# Reading an antibody interface with a plant U-box domain

The target is a U-box domain-containing protein from Pentapetalae, a group of flowering plants, and the sequence may represent just one domain of it.

Target sequence: MDDIEVPTYFICPISLQIMKDPVTAATGITYDRESIEHWLLTCKNTTCPVTQQPLPPDSDLTPNHTLRRLIQAWCIDNASLGVDRIPIDPETFPRQIPFL

The modelled site combines loops with short stretches of strand and helix. The binder is an antibody Fv, made of heavy-chain (HC) and light-chain (LC) variable domains.

Starting design: VH: EVQLQESGPSLVKPSQTLSLTCSVTGDSITGIAWSWIRKFPGNKLEYMGYINSSGDTKYHPSLKSRISITRDTSKNQHYLQLSSVTTEDTATYYCANSILVYWGEGTLVTVSA VL: DIVLTQSPATLSVTPGDSVSLSCRASQSVDDYLHWYQQKSHESPRLLIKYTDKLLSGIPSRFSGSGSGTDFTLSINSVETEDFGMYFCQQTASRRWTFGGGTKLEIK

In silico complex, binder last:
Amino acid sequence: MDDIEVPTYFICPISLQIMKDPVTAATGITYDRESIEHWLLTCKNTTCPVTQQPLPPDSDLTPNHTLRRLIQAWCIDNASLGVDRIPIDPETFPRQIPFL
Amino acid sequence: EVQLQESGPSLVKPSQTLSLTCSVTGDSITGIAWSWIRKFPGNKLEYMGYINSSGDTKYHPSLKSRISITRDTSKNQHYLQLSSVTTEDTATYYCANSILVYWGEGTLVTVSA
Amino acid sequence: DIVLTQSPATLSVTPGDSVSLSCRASQSVDDYLHWYQQKSHESPRLLIKYTDKLLSGIPSRFSGSGSGTDFTLSINSVETEDFGMYFCQQTASRRWTFGGGTKLEIK
Repeated sequence: MDDIEVPTYFICPISLQIMKDPVTAATGITYDRESIEHWLLTCKNTTCPVTQQPLPPDSDLTPNHTLRRLIQAWCIDNASLGVDRIPIDPETFPRQIPFL
Repeated sequence: EVQLQESGPSLVKPSQTLSLTCSVTGDSITGIAWSWIRKFPGNKLEYMGYINSSGDTKYHPSLKSRISITRDTSKNQHYLQLSSVTTEDTATYYCANSILVYWGEGTLVTVSA
Repeated sequence: DIVLTQSPATLSVTPGDSVSLSCRASQSVDDYLHWYQQKSHESPRLLIKYTDKLLSGIPSRFSGSGSGTDFTLSINSVETEDFGMYFCQQTASRRWTFGGGTKLEIK
């Protein structure tokens, strides 16, 4: 089953795995959150892996919710080919509304 | 800084297994995918395959029956094995990271009797 | 497999000239087209990722353009260190392929 054609835009450039939590760096490149955080925080790199342009270690990683939903749908459509589903986003916790 | 170095025999006899090691310094190989590429005489580049961060592999279809890419994260190394070699496997072999930014220096492997 | 055809095979120029190197794909690769330089006795060096994204440390005289099946690497005012081989590569398919290369040589 190593011939399943996964769309390239679903694959993290660092890990070469389907992204579970796609996030877009300031350089415009999308990574799996786990992989880019490992690169920046654990390995203490200061650059975008793909472009080698500077990425501050505290720069925002913007969730790509549309891409995540596309990946989830693709994984569901391809489950019969052995493709596992990706994790669902955490639920939003209810907030107590102040009434002063 | 990341550095990659290929090592292994420079001469292999036909029908034997070519075995190469890629040693990585300056970063851990965990969490990153790693690739093998070769350059034939005449400047033709061939992407051979990769091992992803979970240890899964994907190979060029023409090599699928003969190739194995493995890793040892405790030694920060990944390995290429190519079985049943012929003179057509003579090439310079490179290891590289998944994004092909960091490349090893390359090692020439000659297959001859 | 997606075939990448590079032209010309050899391009002879004088330093200071501006040049364009062509890469044509046998089917659409969207913007998943990358450019490498390889000088004699060196490993390939990535110049441009995703058609037009210049890597840090690569001189601004290099640029990329194109989309789909037709791509161009441009070098504005060639310098003596620019002579060597240039390869395109596609990653639109998981079966990554390289072009046959263009040799940039001194006239």

Numbering is sequential along each chain and follows no antibody scheme. Binder residues carry HC or LC, and all others belong to the target. The heavy chain meets the stretch from Pro13 to Gln17 and the helical residues Trp39 and Cys43. The light chain reaches Glu5, Thr8 and Ile29, and both chains share the loop from Pro49 to Gln53.

Every structure and outcome here is a computer prediction, with no laboratory measurement behind it. Each candidate is built on the best design so far, the incumbent, and compared with it.

## HC A33L + HC N52L

HC Ala33, in CDR-H1, makes a main-chain hydrogen bond with Ile14 and rests against Ser15 and Leu16. HC Asn52, in CDR-H2, lies against Leu16 and Gln17. Our calculations indicate that the two leucines strongly disfavor complex formation, so the starting design stays.

The candidate has no reliable pose from which to read contacts. Leucine may be too large where the backbones approach closely at HC position 33, but either substitution could be responsible.

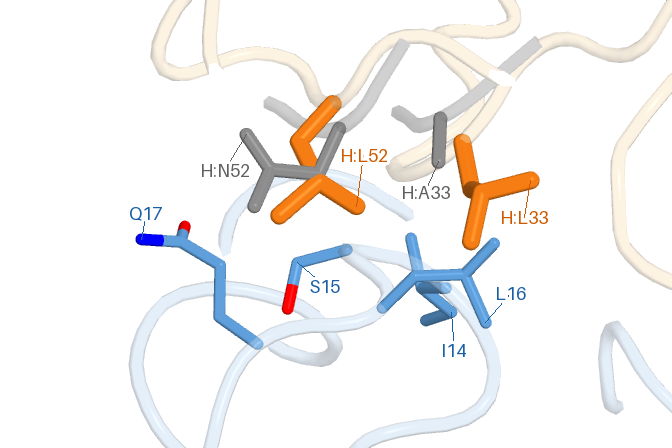
HC A33L + HC N52L is overlaid on the earlier pose near Ile14 to Gln17, with old side chains gray, new ones orange and target residues blue. Each close-up shows one of several predicted models, with close polar atoms joined by dashes; the text follows the consensus of the predictions, so the two can differ.

## HC T30R + LC S56T

HC Thr30, in CDR-H1, only grazes His38. LC Ser56, in CDR-L2, bonds backbone to backbone with Thr51 and touches Gln52 and Gln53. After these substitutions, the predicted affinity is lower, and both are dropped.

The model cannot place this candidate with confidence. Arginine adds length and charge, while threonine adds a branch beside a backbone contact, and their effects cannot be separated.

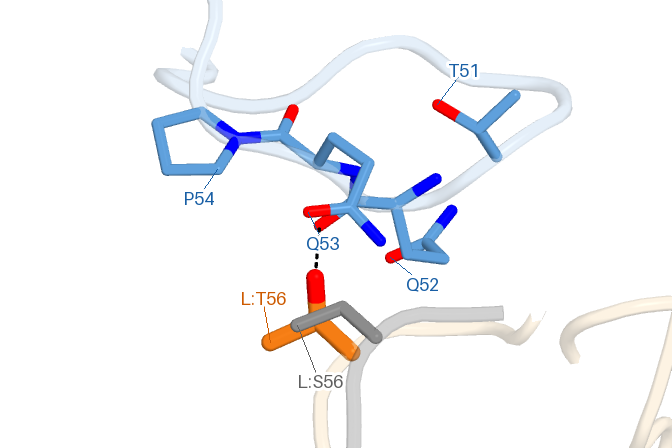
LC S56T is shown beside target Thr51, Gln52, Gln53 and Pro54.

## HC D27L

Consider HC Asp27, a charged CDR-H1 residue that sits against Cys43. Replacing it with leucine is predicted to help binding, and this candidate becomes the incumbent.

HC Leu27 keeps Cys43 and also reaches Trp39, which gains a further contact from HC Tyr102. An indole ring and a cysteine offer a largely nonpolar surface, which probably suits leucine better than a carboxylate that is costly to remove from water.

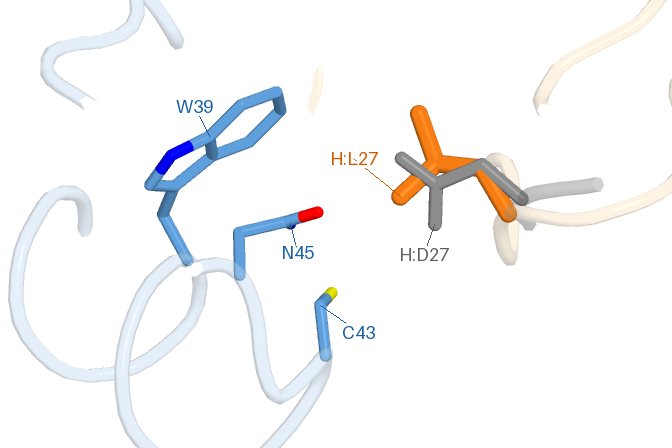
HC D27L is shown with target Trp39, Cys43 and Asn45.

## HC T30V + LC Y32E

In the incumbent, HC Thr30 makes a backbone hydrogen bond to His38, and LC Tyr32, in CDR-L1, leans on Thr8. When binding is computed for this pair of substitutions, the result is a loss, and the incumbent stays.

HC Val30 preserves the bond. LC Glu32 hardly reaches Thr8, and LC Ala92 loses its backbone bond to that residue. Trading a ring for a charge beside Thr8 is a plausible cause, though the valine may contribute.

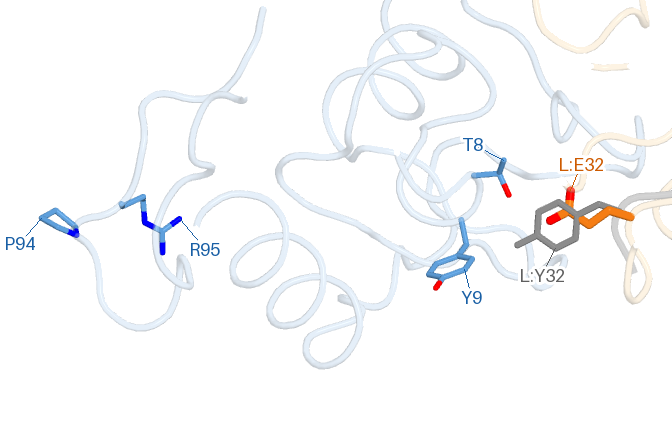
LC Y32E is shown among target Thr8, Tyr9, Pro94 and Arg95.

## HC N52G + HC S98I + LC R94H

HC Asn52 touches Leu16 and Gln17. HC Ser98, in CDR-H3, hydrogen-bonds to the backbone of Pro13 and Ile14 and touches Leu16. LC Arg94, in CDR-L3, bonds to the Ile4 backbone and lies along Glu5. The prediction makes this trio a major setback, and it is discarded.

No dependable pose emerges. Isoleucine cannot make serine's side-chain hydrogen bonds, glycine removes a side chain, and histidine gives up arginine's reach and most of its charge near an acidic segment. Any of these could matter.

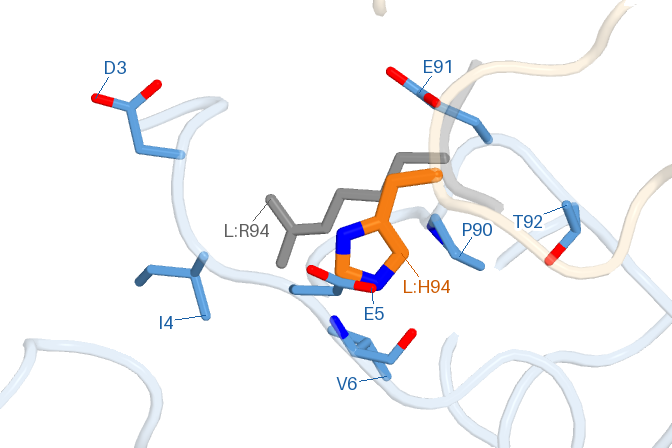
LC R94H is overlaid on the earlier pose near target Asp3, Ile4, Glu5 and Val6.

## HC S53L + LC W96Y

HC Ser53, in CDR-H2, sits against Ser15, shares a main-chain bond with it and hydrogen-bonds to Gln17. LC Trp96, in CDR-L3, has no consistent target contact in this incumbent. The computed effect on binding is about neutral, and neither substitution is kept.

HC Leu53 retains Ser15 but loses the Gln17 bond, and LC Tyr96 brushes Leu16. Elsewhere, HC Tyr102 bonds to Gln52 and LC Arg94 meets Ile11, while HC Leu27 leaves Cys43, and the bonds from HC Thr30 to His38 and HC Ser98 to Ile14 disappear. Gains and losses may roughly cancel.

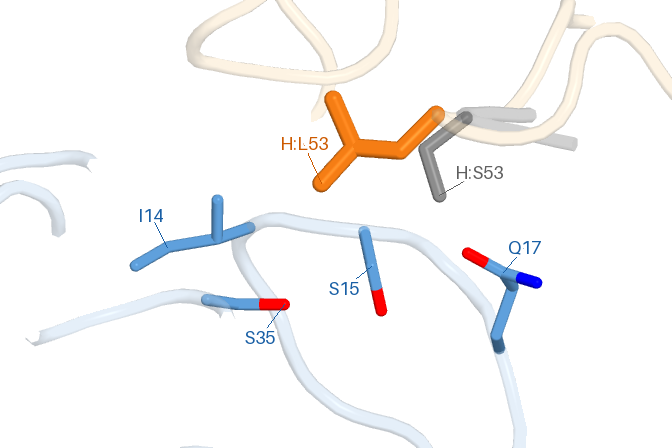
HC S53L is shown with target Ile14, Ser15, Gln17 and Ser35.

## HC T30Y + HC A33I + LC L55M

HC Thr30 and HC Ala33 use their backbones to bond to His38 and Ile14 respectively, and the alanine also touches Ser15 and Leu16. LC Leu55, in CDR-L2, rests on Thr51. The calculations indicate that this combination strongly disfavors the complex, so it is set aside.

Its pose is too uncertain to interpret. This is another candidate that enlarges HC Ala33, which suggests crowding without isolating it.

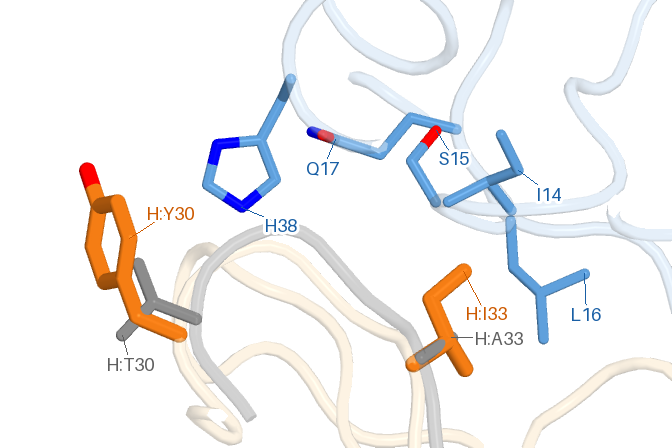
HC A33I + HC T30Y is overlaid on the earlier pose near target Ile14 to Gln17 and His38.

## LC W96R

This candidate changes only LC Trp96, which lacks a steady partner on the target. With arginine there, the predicted affinity is much lower, and tryptophan stays.

LC Arg96 contacts Leu16, and LC Arg94 loses its packing against Glu5. These small shifts hardly explain so large an effect. The position usually lies where the two variable domains meet, so a partly buried charge could disturb the site. The apparent tolerance of tyrosine fits that inference.

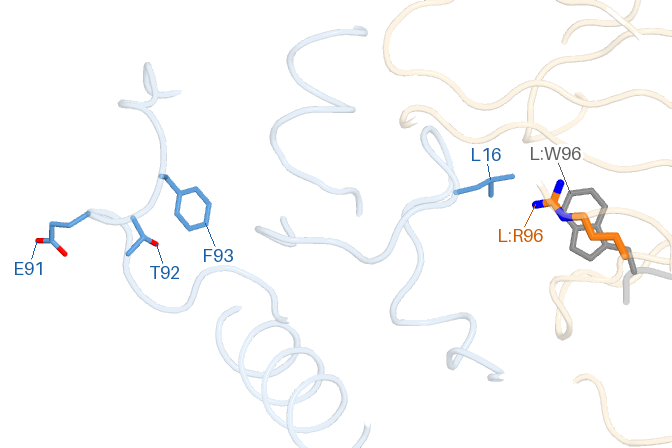
LC W96R is shown with target Leu16, Glu91, Thr92 and Phe93.

## LC Y32N

Return to LC Tyr32 and its contact with Thr8. Asparagine here is expected to leave binding about the same, and the incumbent stands.

LC Asn32 only skims Thr8 and Tyr9, and the bond from LC Ala92 to Thr8 is lost. In possible compensation, LC Asp30 bonds to Tyr9 and LC Arg94 touches Ile11. A ring is apparently dispensable, and losing the LC Ala92 bond need not mean a worse prediction.

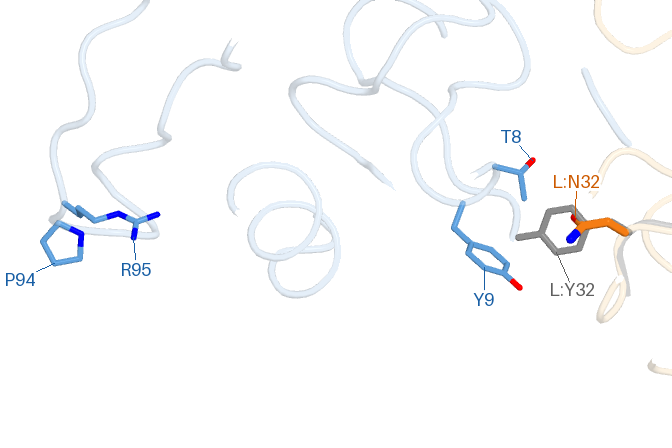
LC Y32N is shown among target Thr8, Tyr9, Pro94 and Arg95.

## HC I99V + LC Y32F

HC Ile99, in CDR-H3, nestles against Pro13, Pro49 and Val50, while LC Tyr32 contacts Thr8. Modelled binding for the pair shows a gain over the incumbent, and both substitutions carry forward.

HC Val99 keeps only Pro13. LC Phe32 covers both Thr8 and Tyr9, and LC Asp30 bonds to Tyr9. The asparagine candidate also has that bond, so combining it with aromatic packing may be what helps. Neither substitution is tested alone, however.

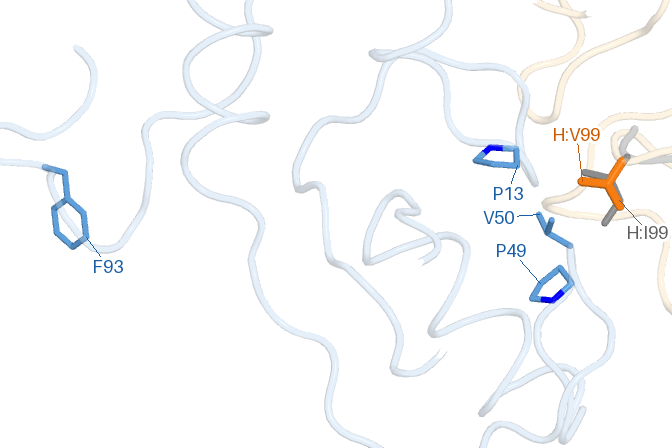
HC I99V is shown with target Pro13, Pro49, Val50 and Phe93.

## HC T30S + HC I32F + HC V101N

HC Thr30 has its backbone bond to His38, and nearby HC Ile32 lies against Ile14 and Trp39. HC Val101, in CDR-H3, touches Gln52. By prediction, the trio is an improvement, and it becomes the incumbent.

HC Phe32 spans Ile14, His38, Trp39 and Cys43. HC Asn101 keeps Gln52 and hydrogen-bonds to the backbone of Pro49 and Val50, and HC Val99 now reaches Val50. HC Ser30 has only a faint contact with His38, and HC Ser54 loses a backbone bond to Gln17. The broader ring and the amide's new bonds plausibly outweigh these losses, though the credit belongs to the set.

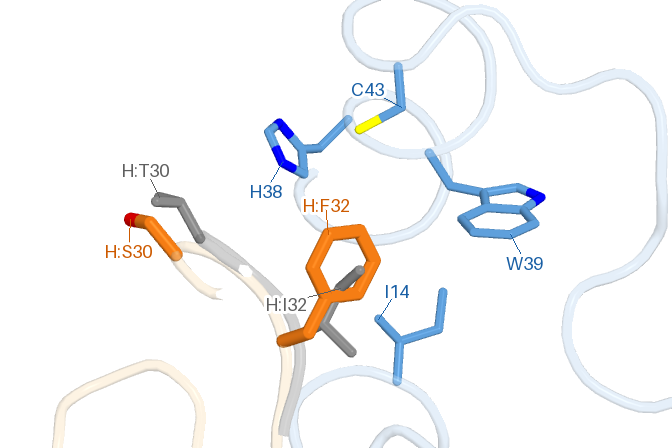
HC I32F + HC T30S is shown with target Ile14, His38, Trp39 and Cys43.

## HC A33L + HC Y50W + LC K53N

HC Ala33 still sits against the stretch from Ile14 to Leu16. HC Tyr50, in CDR-H2, touches Leu16, and LC Lys53, in CDR-L2, touches Ile29. The computed verdict on binding is strongly unfavorable, and nothing is kept.

The model settles on no trustworthy arrangement. All three candidates that enlarge HC Ala33 fare much worse, which points to limited room there, although each carries other substitutions.

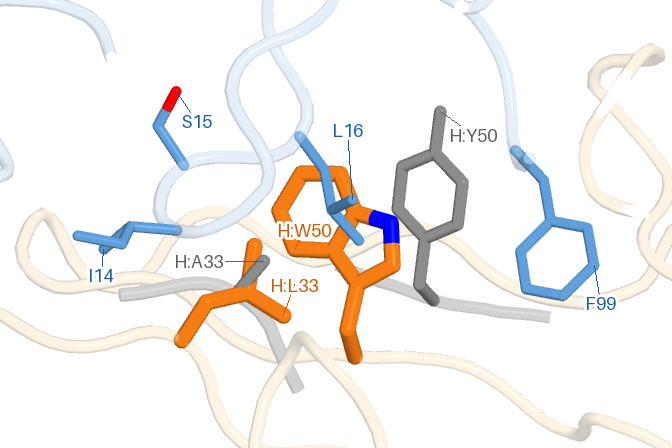
HC A33L + HC Y50W is shown with target Ile14, Ser15, Leu16 and Phe99.

## HC S54D

HC Ser54, in CDR-H2, hydrogen-bonds to Gln17. Our calculations indicate that aspartate is roughly neutral toward complex formation, so serine stays.

HC Asp54 touches Gln17 without the bond. That bond may be worth little, as is common when water can stand in for either partner.

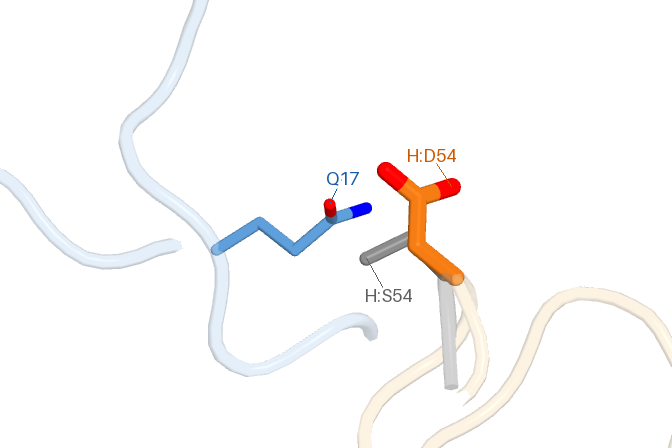
HC S54D is shown beside target Gln17.

## LC K53M

LC Lys53 lies against Ile29, on a target strand. After the change to methionine, the expected affinity is about the same, and lysine is retained.

LC Met53 keeps Ile29 and adds Thr51. Both side chains offer a flexible nonpolar stretch, which may be all that Ile29 needs.

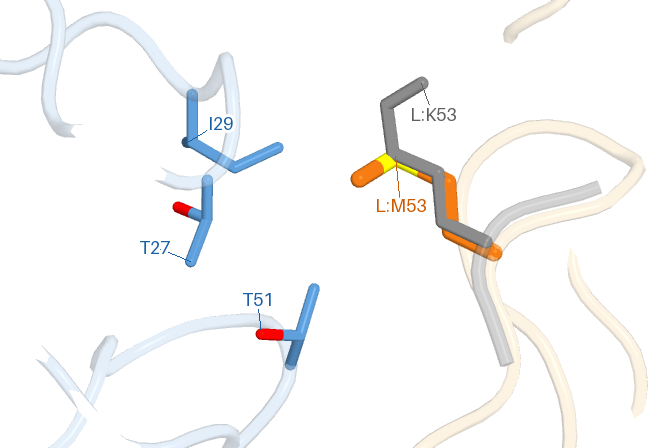
LC K53M is shown with target Thr27, Ile29 and Thr51.

## HC S54A + LC T91I + LC S93L

Here three hydroxyl-bearing residues become nonpolar. HC Ser54 bonds to Gln17, while in CDR-L3, LC Thr91 makes a backbone bond to Thr8 and LC Ser93 grazes Glu5 and Thr8. The combination is predicted to hurt binding and is dropped.

HC Ala54 touches Gln17 without bonding, and the two LC positions keep their contacts. HC Asn52 gains a bond to the Leu16 backbone, but Val50 loses its packing with HC Val99 and its bond from HC Asn101. Since HC S54D gives up the Gln17 bond at no evident cost, an indirect loosening at Val50 is a more plausible explanation.

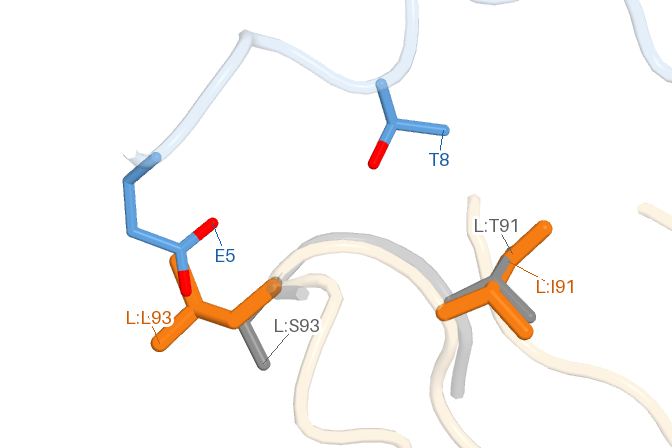
LC T91I + LC S93L is shown with target Glu5 and Thr8.

## The resulting design

The best design carries HC D27L + HC T30S + HC I32F + HC I99V + HC V101N + LC Y32F. Its predicted binding is far better than that of the starting design, and its interface is modelled with confidence.

Final design: VH: EVQLQESGPSLVKPSQTLSLTCSVTGLSISGFAWSWIRKFPGNKLEYMGYINSSGDTKYHPSLKSRISITRDTSKNQHYLQLSSVTTEDTATYYCANSVLNYWGEGTLVTVSA VL: DIVLTQSPATLSVTPGDSVSLSCRASQSVDDFLHWYQQKSHESPRLLIKYTDKLLSGIPSRFSGSGSGTDFTLSINSVETEDFGMYFCQQTASRRWTFGGGTKLEIK

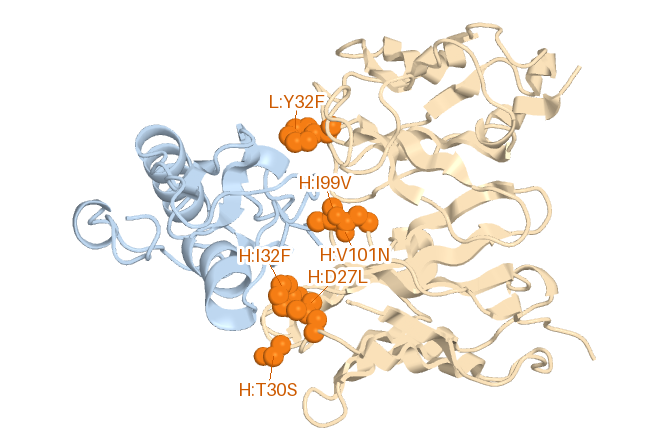
The whole complex has the target in pale blue and the binder in pale orange, with side chains that differ from the start as orange spheres.

## What this target wants

The predictions favor nonpolar side chains against Trp39 and Cys43: leucine at HC 27, the only gain isolated to one substitution, and phenylalanine at HC 32. As parts of combinations, they also favor an amide at HC 101 for the Pro49 and Val50 backbone, valine at HC 99, and phenylalanine at LC 32 against Thr8 and Tyr9.

Along Pro13 to Gln17, the favored design keeps a small residue at HC 33, serine's hydroxyl at HC 98, and HC Tyr50 and HC Asn52 against Leu16. HC 54 and LC 53 appear more permissive.

The predictions argue against arginine in place of the aromatic ring at LC 96. With less certainty, because these changes come in groups, they also discourage bulk at HC 33, isoleucine at HC 98 and a negative charge at LC 32.